# Replacements in a minibinder against a rhodanese domain-containing protein

The target was a rhodanese domain-containing protein from Erysipelotrichaceae.

Target sequence: MLDEQPLIIDVRQPDEFAHGHIPGAINVPLTDIVELTLEDEAILVCQTGRQSFAAKLILDDKGFRTKRMVNGMLQWEGPLE

Starting binder: NNEEDLYLSITIKVNGVTITAEKKLSKGMSLRELFRLLLSKALSFIKKHPPYDPNELLDKITEEIEERMKEYGVEIKQ

Backbone model:
């Protein structure tokens, strides 16, 4: 069954997430990413792109499908929640 | 199995934290897997010993690992 919206996982620490995040994003701090499992493709986001690189390394090696927002929240020009 | 087994070890030191990952060399072994193991160990350490500013340490560790991966010719696809 296909989802109409991509799953967006924000790997920033909770205080950064609380100060503003992409609407609908789910916060999974990088330190918790090792235990995450995914059934669908997810887009990984952090502040600058550096920590999402680490998240992708871990999740891809587990066989999950991920993409990154390369420049992170610096690139985001939409609304915030 | 004989005594000719070789191991590859990678250590990073960041802000006084030393993390080492080690893996036996074998056919089909991937350096990418070793870097993934190193990263996983570092993240586990930070989770168990959270610093005052976890973002700074997380950024520096991920930067160091990325630089080491580039040094060894290992890439992560977008």
């Amino acid at each position: 069954m296909l989802d109409e919206q991509p799953l967006i996982i924000d790997v920033r620490q909770p205080d950064e997430f609380a100060h503003g995040h992409i609407p609908g994003a789910i916060n999974v701090p990088l330190t918790d990413i090792v235990e995450l499992t995914l059934e669908d493709e997810a887009i990984l986001v952090c502040q600058t792109g550096r920590q999402s690189f680490a998240a992708k390394l871990i999740l891809d090696d587990k066989g999950f499908r991920t993409k990154r927002m390369v420049n992170g929240m610096l690139q985001w020009e939409g609304p915030l929640e | 199995n004989n005594e000719e087994d070789l191991y590859l070890s990678i250590t990073i030191k960041v802000n006084g934290v030393t993390i080492t990952a080690e893996k036996k060399l074998s056919k089909g072994m991937s350096l990418r897997e070793l870097f993934r193991l190193l990263l996983s160990k570092a993240l586990s350490f930070i989770k168990k010993h959270p610093p005052y500013d976890p973002n700074e340490l997380l950024d520096k560790i991920t930067e160091e690992i990325e630089e080491r991966m580039k040094e060894y010719g290992v890439e992560i696809k977008q």

All structures and effects on binding described here were inferred by computation, not observed experimentally.

## Round 1: p.Glu66Arg

With p.Glu66Arg, predicted affinity fell below that of the starting design, the first incumbent. Glu66, in the binder's second helix, had rested against target Phe53, whereas arginine found no lasting partner. The pose shifted, making some new contacts but breaking others, including the salt bridge from binder Arg32 to target Asp61. The replacement was dropped.

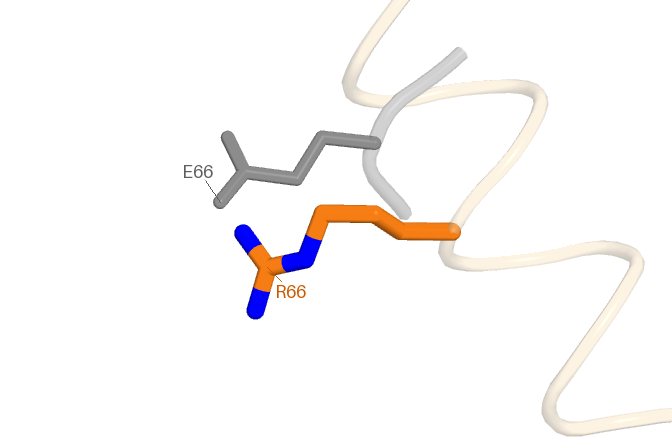
The p.Glu66Arg site, with the old binder overlaid on the new pose; old side chains are gray, new ones orange and target residues blue, though none is near enough to appear here. The close-ups each come from a single predicted structure, whose polar contacts are dashed; only those that persist from model to model count as bonds in the text.

## Round 2: p.Lys60Glu

For the p.Lys60Glu variant, computed affinity stayed about level. Neither side chain at this second-helix position touched the target consistently. Binder Arg32 again lost its bridge to target Asp61, suggesting that this pairing mattered little. The incumbent stayed.

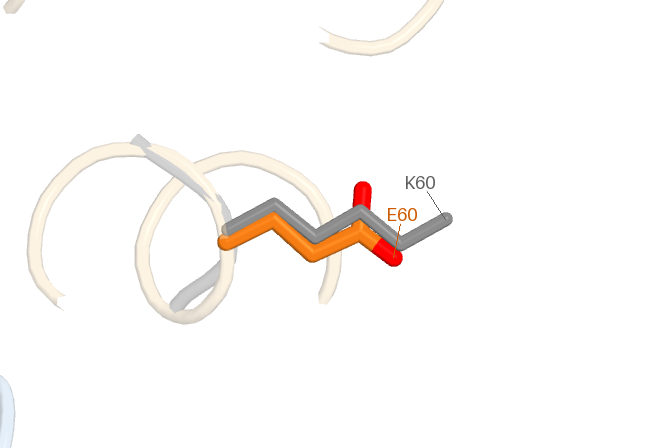
The p.Lys60Glu site, with no target residue close enough to draw.

## Round 3: p.Asn55Leu and p.Met69Gly

Together, p.Asn55Leu and p.Met69Gly reduced predicted binding. In the binder's second helix, Asn55 had hydrogen-bonded to target Glu16, and Met69 had leaned on target Leu57. Leucine, lacking a polar side chain, lay against target Gln51 instead, while glycine made no stable contact. The pose moved, and either change could have been responsible. Neither was kept.

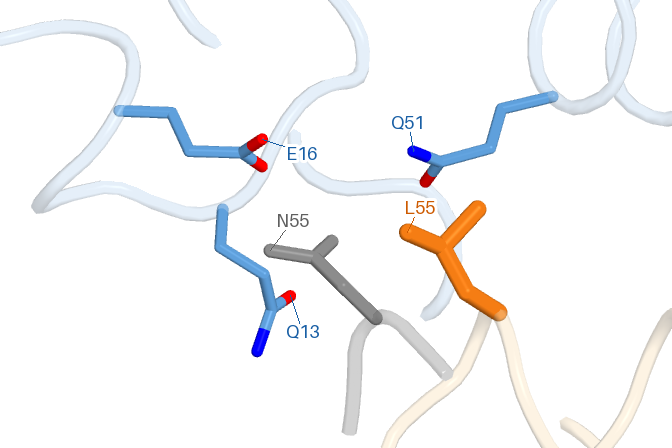
The p.Asn55Leu site beside target Gln13, Glu16 and Gln51.

## Round 4: p.Leu39Lys

The takeaway for p.Leu39Lys was that modelled binding deteriorated sharply. Leu39, in the binder's first helix, had nestled among target Ala54, Leu57 and Ile58. With lysine, no reliable complex emerged, probably because burying a charge against this nonpolar patch is costly. Leucine stayed.

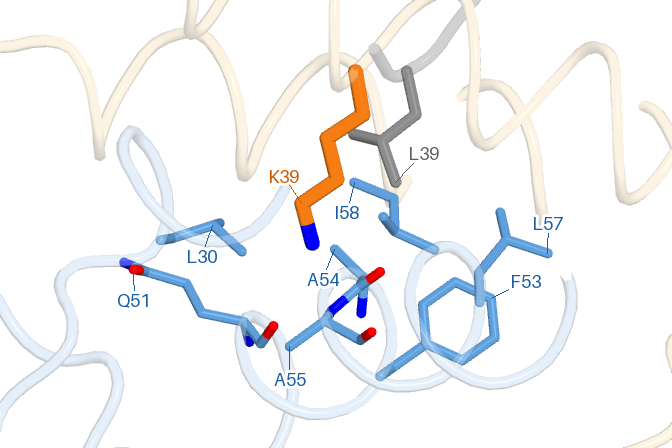
The p.Leu39Lys variant overlaid on the earlier pose, near target Ala54, Leu57 and Ile58.

## Round 5: p.Arg36Gln, p.Lys47Ile and p.Asn55Tyr

Modelling suggested that p.Arg36Gln, p.Lys47Ile and p.Asn55Tyr greatly loosened binding. In the incumbent, binder Arg36 formed a salt bridge with target Asp61, binder Lys47 bridged target Asp32 and Glu35, and binder Asn55 bonded to target Glu16. Removing both positive charges and the small amide left the binder's placement uncertain. No single cause could be identified, and all three were discarded.

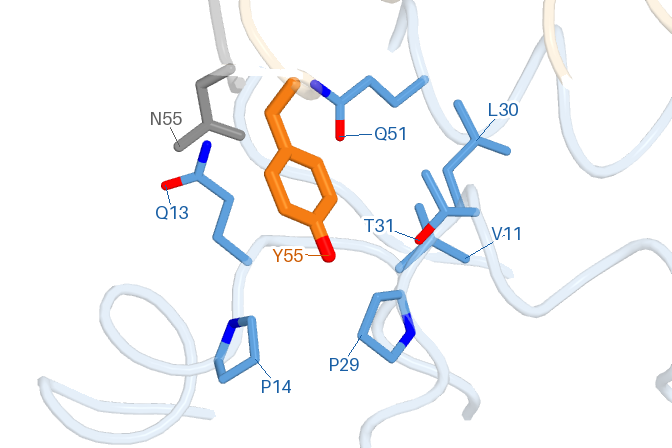
The p.Asn55Tyr site, with target residues including Gln13, Leu30, Thr31 and Gln51.

## Round 6: p.Ile76Val and p.Gln78Arg

With p.Ile76Val and p.Gln78Arg, the predicted complex seemed far more loosely bound. In the binder's terminal loop, Ile76 had touched target Phe53 and Gln78 had hydrogen-bonded to target Arg68. The variant could not be positioned reliably. Valine's shorter reach or repulsion between the arginines might have contributed, and both replacements were dropped.

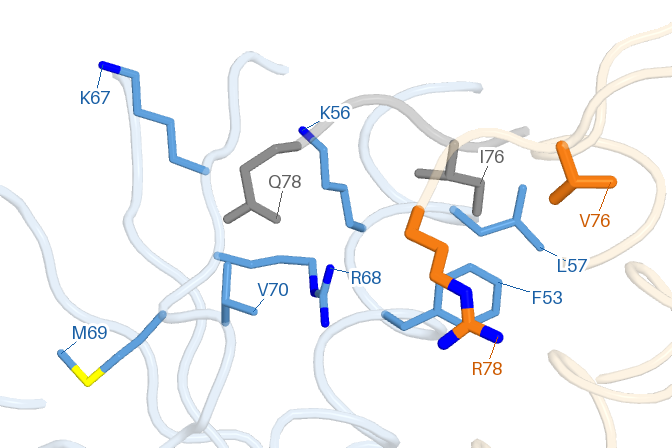
The p.Ile76Val and p.Gln78Arg variant overlaid on the earlier pose, near target Phe53, Lys56 and Arg68.

## Round 7: p.Lys47Arg and p.Gln78Tyr

Given p.Lys47Arg and p.Gln78Tyr, affinity was expected to decrease steeply. At the binder's first-helix position 47, arginine kept the bridge to target Asp32 and bonded to the backbone of target Thr31, but lost target Glu35. Tyrosine only grazed target Lys56 and Arg68, without glutamine's hydrogen bond. Preserving the positive charge was thus not enough in this pair, and the incumbent stood.

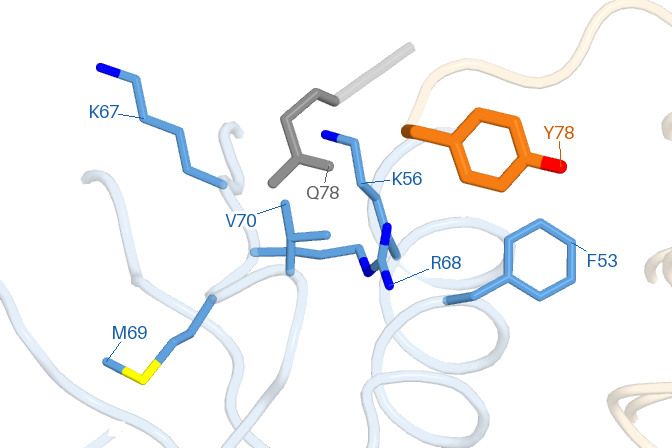
The p.Gln78Tyr site near target Phe53, Lys56 and Arg68.

## Round 8: p.Lys47Asn and p.Gln78Val

For the variant with p.Lys47Asn and p.Gln78Val, computed affinity fell far below the incumbent's. Neutral asparagine bonded to the backbone of target Thr31 but gave up both salt bridges, and valine could not hydrogen-bond to target Arg68. Because the same binder positions had again changed together, their contributions remained entangled. Neither replacement was retained.

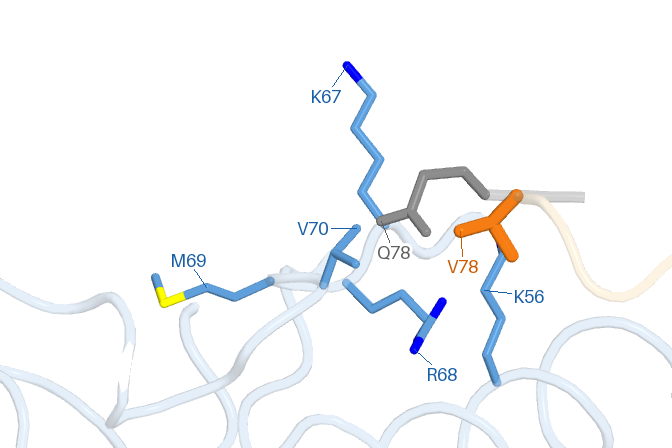
The p.Gln78Val site near target Lys56, Arg68 and Val70.

## Round 9: p.Leu43Phe

The effect of p.Leu43Phe was to reduce predicted binding severely. Leu43, in the binder's first helix, had met target Leu30, and phenylalanine also reached target Thr31 and Ile58. However, binder Leu58 traded target Thr31 for Leu30, and binder Glu63 left target Arg50. The ring may have been too bulky for the neighboring residues to seat well, despite its added contacts. It was rejected.

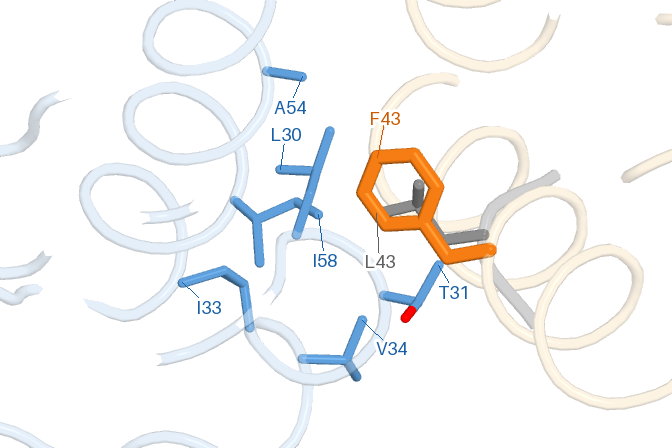
The p.Leu43Phe site among target Leu30, Thr31, Val34 and Ile58.

## Round 10: p.Val14Gly

The verdict on p.Val14Gly was that modelled binding improved. This position, in the binder's first strand, had no persistent target contact before or after. Elsewhere, binder Asn55 gained a hydrogen bond to target Gln51, binder Thr62 reached target Arg50, and binder Leu58 moved from target Thr31 to Leu30. The effect was presumably indirect, and the contacts did not reveal how it arose. This variant became the incumbent.

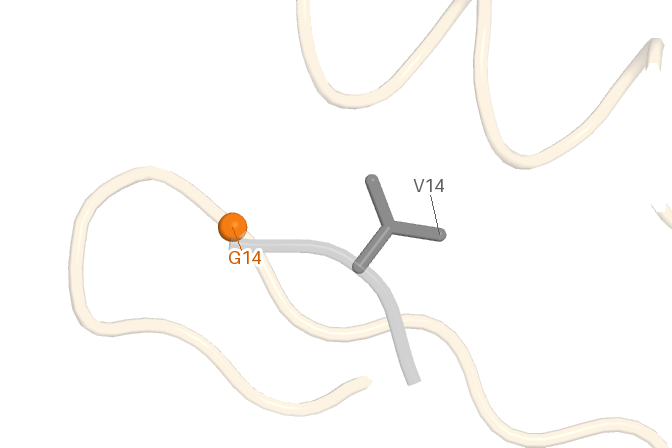
The p.Val14Gly site, with the old binder overlaid on the new pose and no target residue within drawing range.

## Round 11: p.Asn55Met

The modelled complex indicated that p.Asn55Met loosened binding relative to the new incumbent. Binder Asn55 had hydrogen-bonded to target Glu16 and Gln51, whereas methionine merely lay against Glu16. Binder Leu58 also slipped away from target Leu30 and Gln51. This polar corner appeared to suit a compact amide, so asparagine remained.

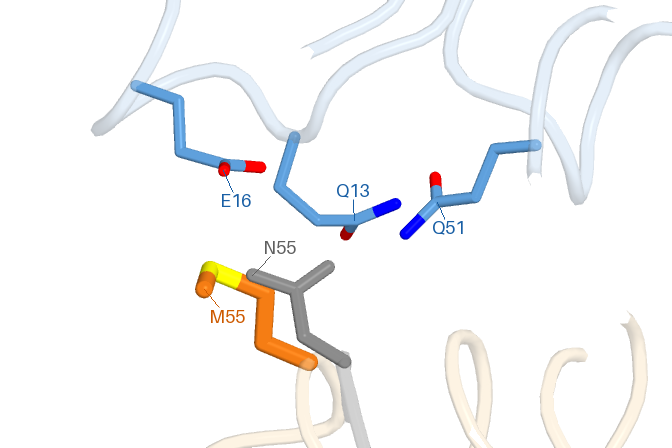
The p.Asn55Met site beside target Gln13, Glu16 and Gln51.

## Round 12: p.Leu43Arg, p.Asn55Asp and p.Lys77Tyr

With p.Leu43Arg, p.Asn55Asp and p.Lys77Tyr, the complex seemed much looser in prediction, and no dependable arrangement was found. Arginine brought charge to a position that had faced nonpolar target Leu30, while aspartate risked repelling target Glu16. Binder Lys77, in the terminal loop, had only brushed target Lys56. The first two changes were plausible causes, but none was isolated and none was kept.

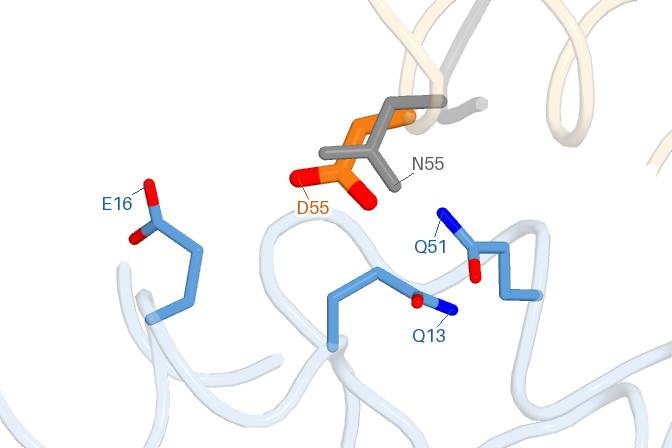
The p.Asn55Asp site near target Gln13, Glu16 and Gln51.

## Round 13: p.Leu43Gly and p.Asp59Pro

Under p.Leu43Gly and p.Asp59Pro, affinity was expected to drop greatly, with no trustworthy pose. Glycine removed the side chain that met target Leu30. Proline displaced binder Asp59, which had touched target Arg50 and hydrogen-bonded to target Gln51. Both new residues also tend to destabilize helices, so the binder's fold may have suffered. The incumbent was unchanged.

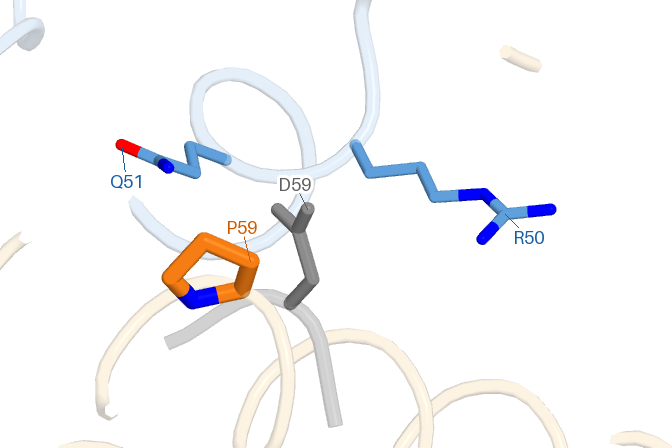
The p.Asp59Pro site beside target Arg50 and Gln51.

## Round 14: p.Glu33Ala, p.Leu39Lys and p.Leu43Phe

For the variant combining p.Glu33Ala, p.Leu39Lys and p.Leu43Phe, computed affinity fell drastically, and the binding mode was unresolved. Binder Glu33 had scarcely reached target Asp61, while the two leucines had covered target Leu30, Ala54, Leu57 and Ile58. Each leucine replacement had already been damaging alone, so little could be learned about the alanine. The set was discarded.

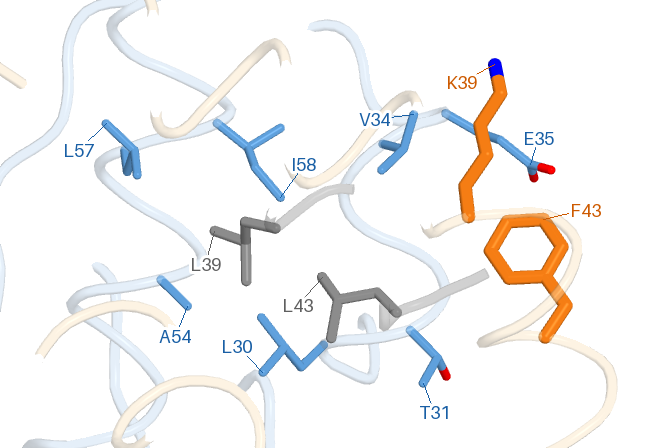
The p.Leu39Lys and p.Leu43Phe replacements overlaid on the earlier pose, near target Leu30, Ala54, Leu57 and Ile58.

## Round 15: p.Arg36Met

What p.Arg36Met did to predicted binding was essentially nothing. Arg36, in the binder's first helix, had touched target Ile58 and formed a salt bridge with target Asp61. Methionine lay against target Leu57 and Asp61, and this packing apparently made up for the lost charge pairing. The incumbent stayed.

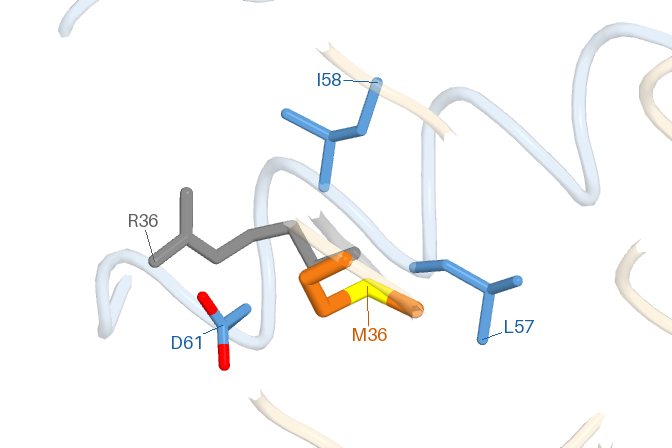
The p.Arg36Met site near target Leu57, Ile58 and Asp61.

## Round 16: p.Ser40Ile, p.Thr62Ala and p.Lys77Ile

The upshot of p.Ser40Ile, p.Thr62Ala and p.Lys77Ile was that modelled binding improved. In the binder's first helix, Ser40 had hardly reached target Val34 and Ile58, whereas isoleucine packed against both. In the second, alanine kept threonine's contact with target Arg50 but lost target Phe53 and Ala54. Binder position 77 still only skimmed target Lys56, though without a like charge. Added hydrophobic packing at position 40 was a plausible explanation, but was not tested alone. All three entered the incumbent.

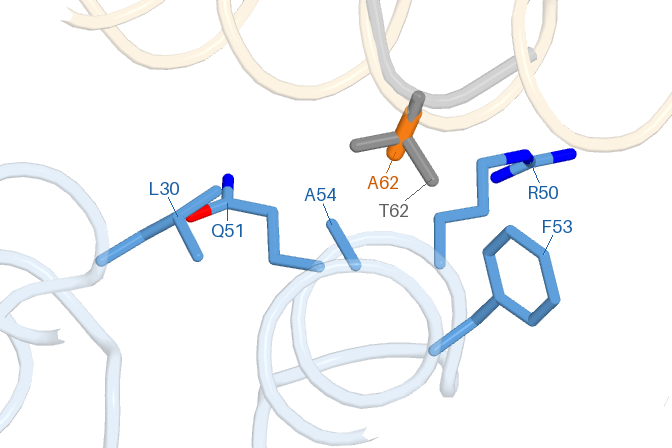
The p.Thr62Ala site near target Arg50, Phe53 and Ala54.

## Round 17: p.Arg36Val and p.Lys60Glu

The model suggested that p.Arg36Val with p.Lys60Glu tightened binding further. Valine kept arginine's packing against target Leu57 and Asp61, while giving up target Ile58 and the salt bridge. Binder position 60 still had no regular partner. Its replacement had been neutral in round 2, which hinted at a role for valine, although the background had since changed and the contacts did not explain the gain. Both were carried forward.

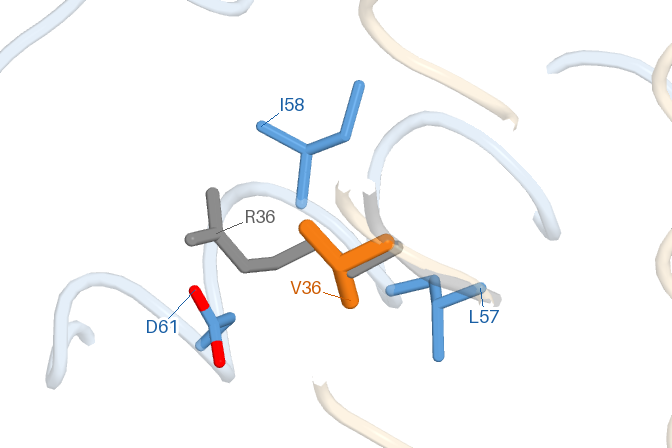
The p.Arg36Val site near target Leu57, Ile58 and Asp61.

## Round 18: p.Ile19Leu, p.Glu63Asp and p.Glu66Arg

With p.Ile19Leu, p.Glu63Asp and p.Glu66Arg, the predicted complex seemed just as tightly bound. Binder position 19, in the second strand, remained out of contact. Aspartate preserved glutamate's salt bridge to target Arg50, which also gained binder Asp59 and Glu60 as partners but lost binder Ala62. Unlike in round 1, binder Arg66 held on to target Phe53, though it sat near the like charge of target Arg68. Gains and losses may have cancelled, and the incumbent stayed.

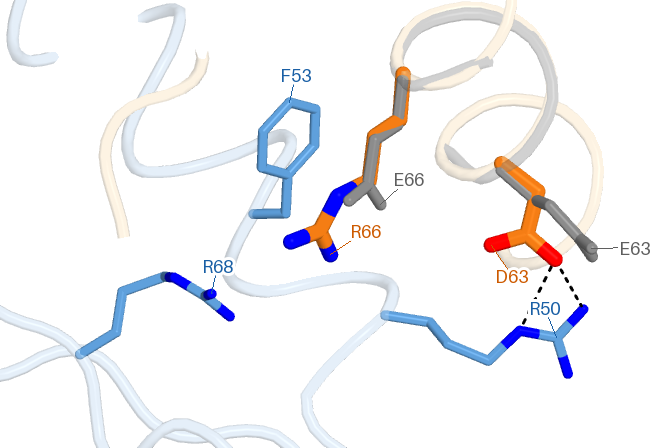
The p.Glu63Asp and p.Glu66Arg sites near target Arg50, Phe53 and Arg68.

## The resulting design

The best design came from round 17 and carried p.Val14Gly, p.Arg36Val, p.Ser40Ile, p.Lys60Glu, p.Thr62Ala and p.Lys77Ile. It was predicted to bind far better than the starting design, with a confidently modelled interface.

Final binder: NNEEDLYLSITIKGNGVTITAEKKLSKGMSLRELFVLLLIKALSFIKKHPPYDPNELLDEIAEEIEERMKEYGVEIIQ

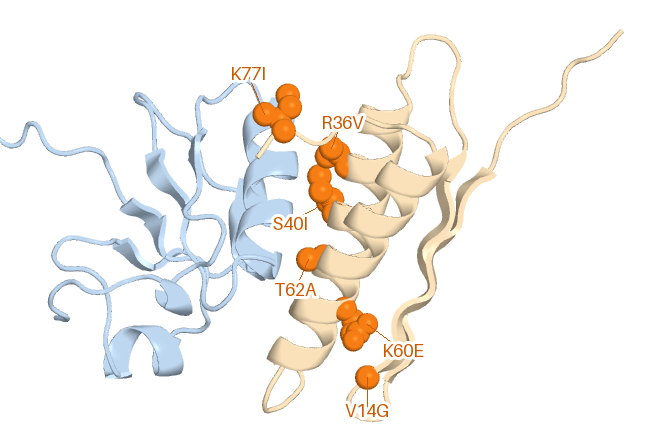
The whole final complex, with the target pale blue, the binder pale orange and side chains that differ from the start as orange spheres.

## What this target wants from a binder

The predictions favored a core of aliphatic side chains from the binder's first helix. Leu39 covered target Ala54, Leu57 and Ile58, and Leu43 met target Leu30. Ile40, gained alongside other changes, extended this surface to target Val34. Binder position 36 did not need a charge, and valine served there in the best design. Binder Leu58, Met69 and Ile76 added packing against target Leu30, Leu57 and Phe53, respectively.

Around this core, the predictions favored matched polar partners, most clearly binder Asn55 bonding to target Glu16 and Gln51. Binder Lys47 bridging target Asp32 and Glu35, and binder Gln78 bonding to target Arg68, also looked worth keeping, although neither was changed alone. Either acidic side chain at binder position 63 could pair with target Arg50.

The predictions argued against lysine at binder position 39, a bulky ring at 43 and nonpolar side chains at 55, with glycine or proline in the contacting helices also suspect. Arginine at binder position 66 brought no predicted gain in either setting.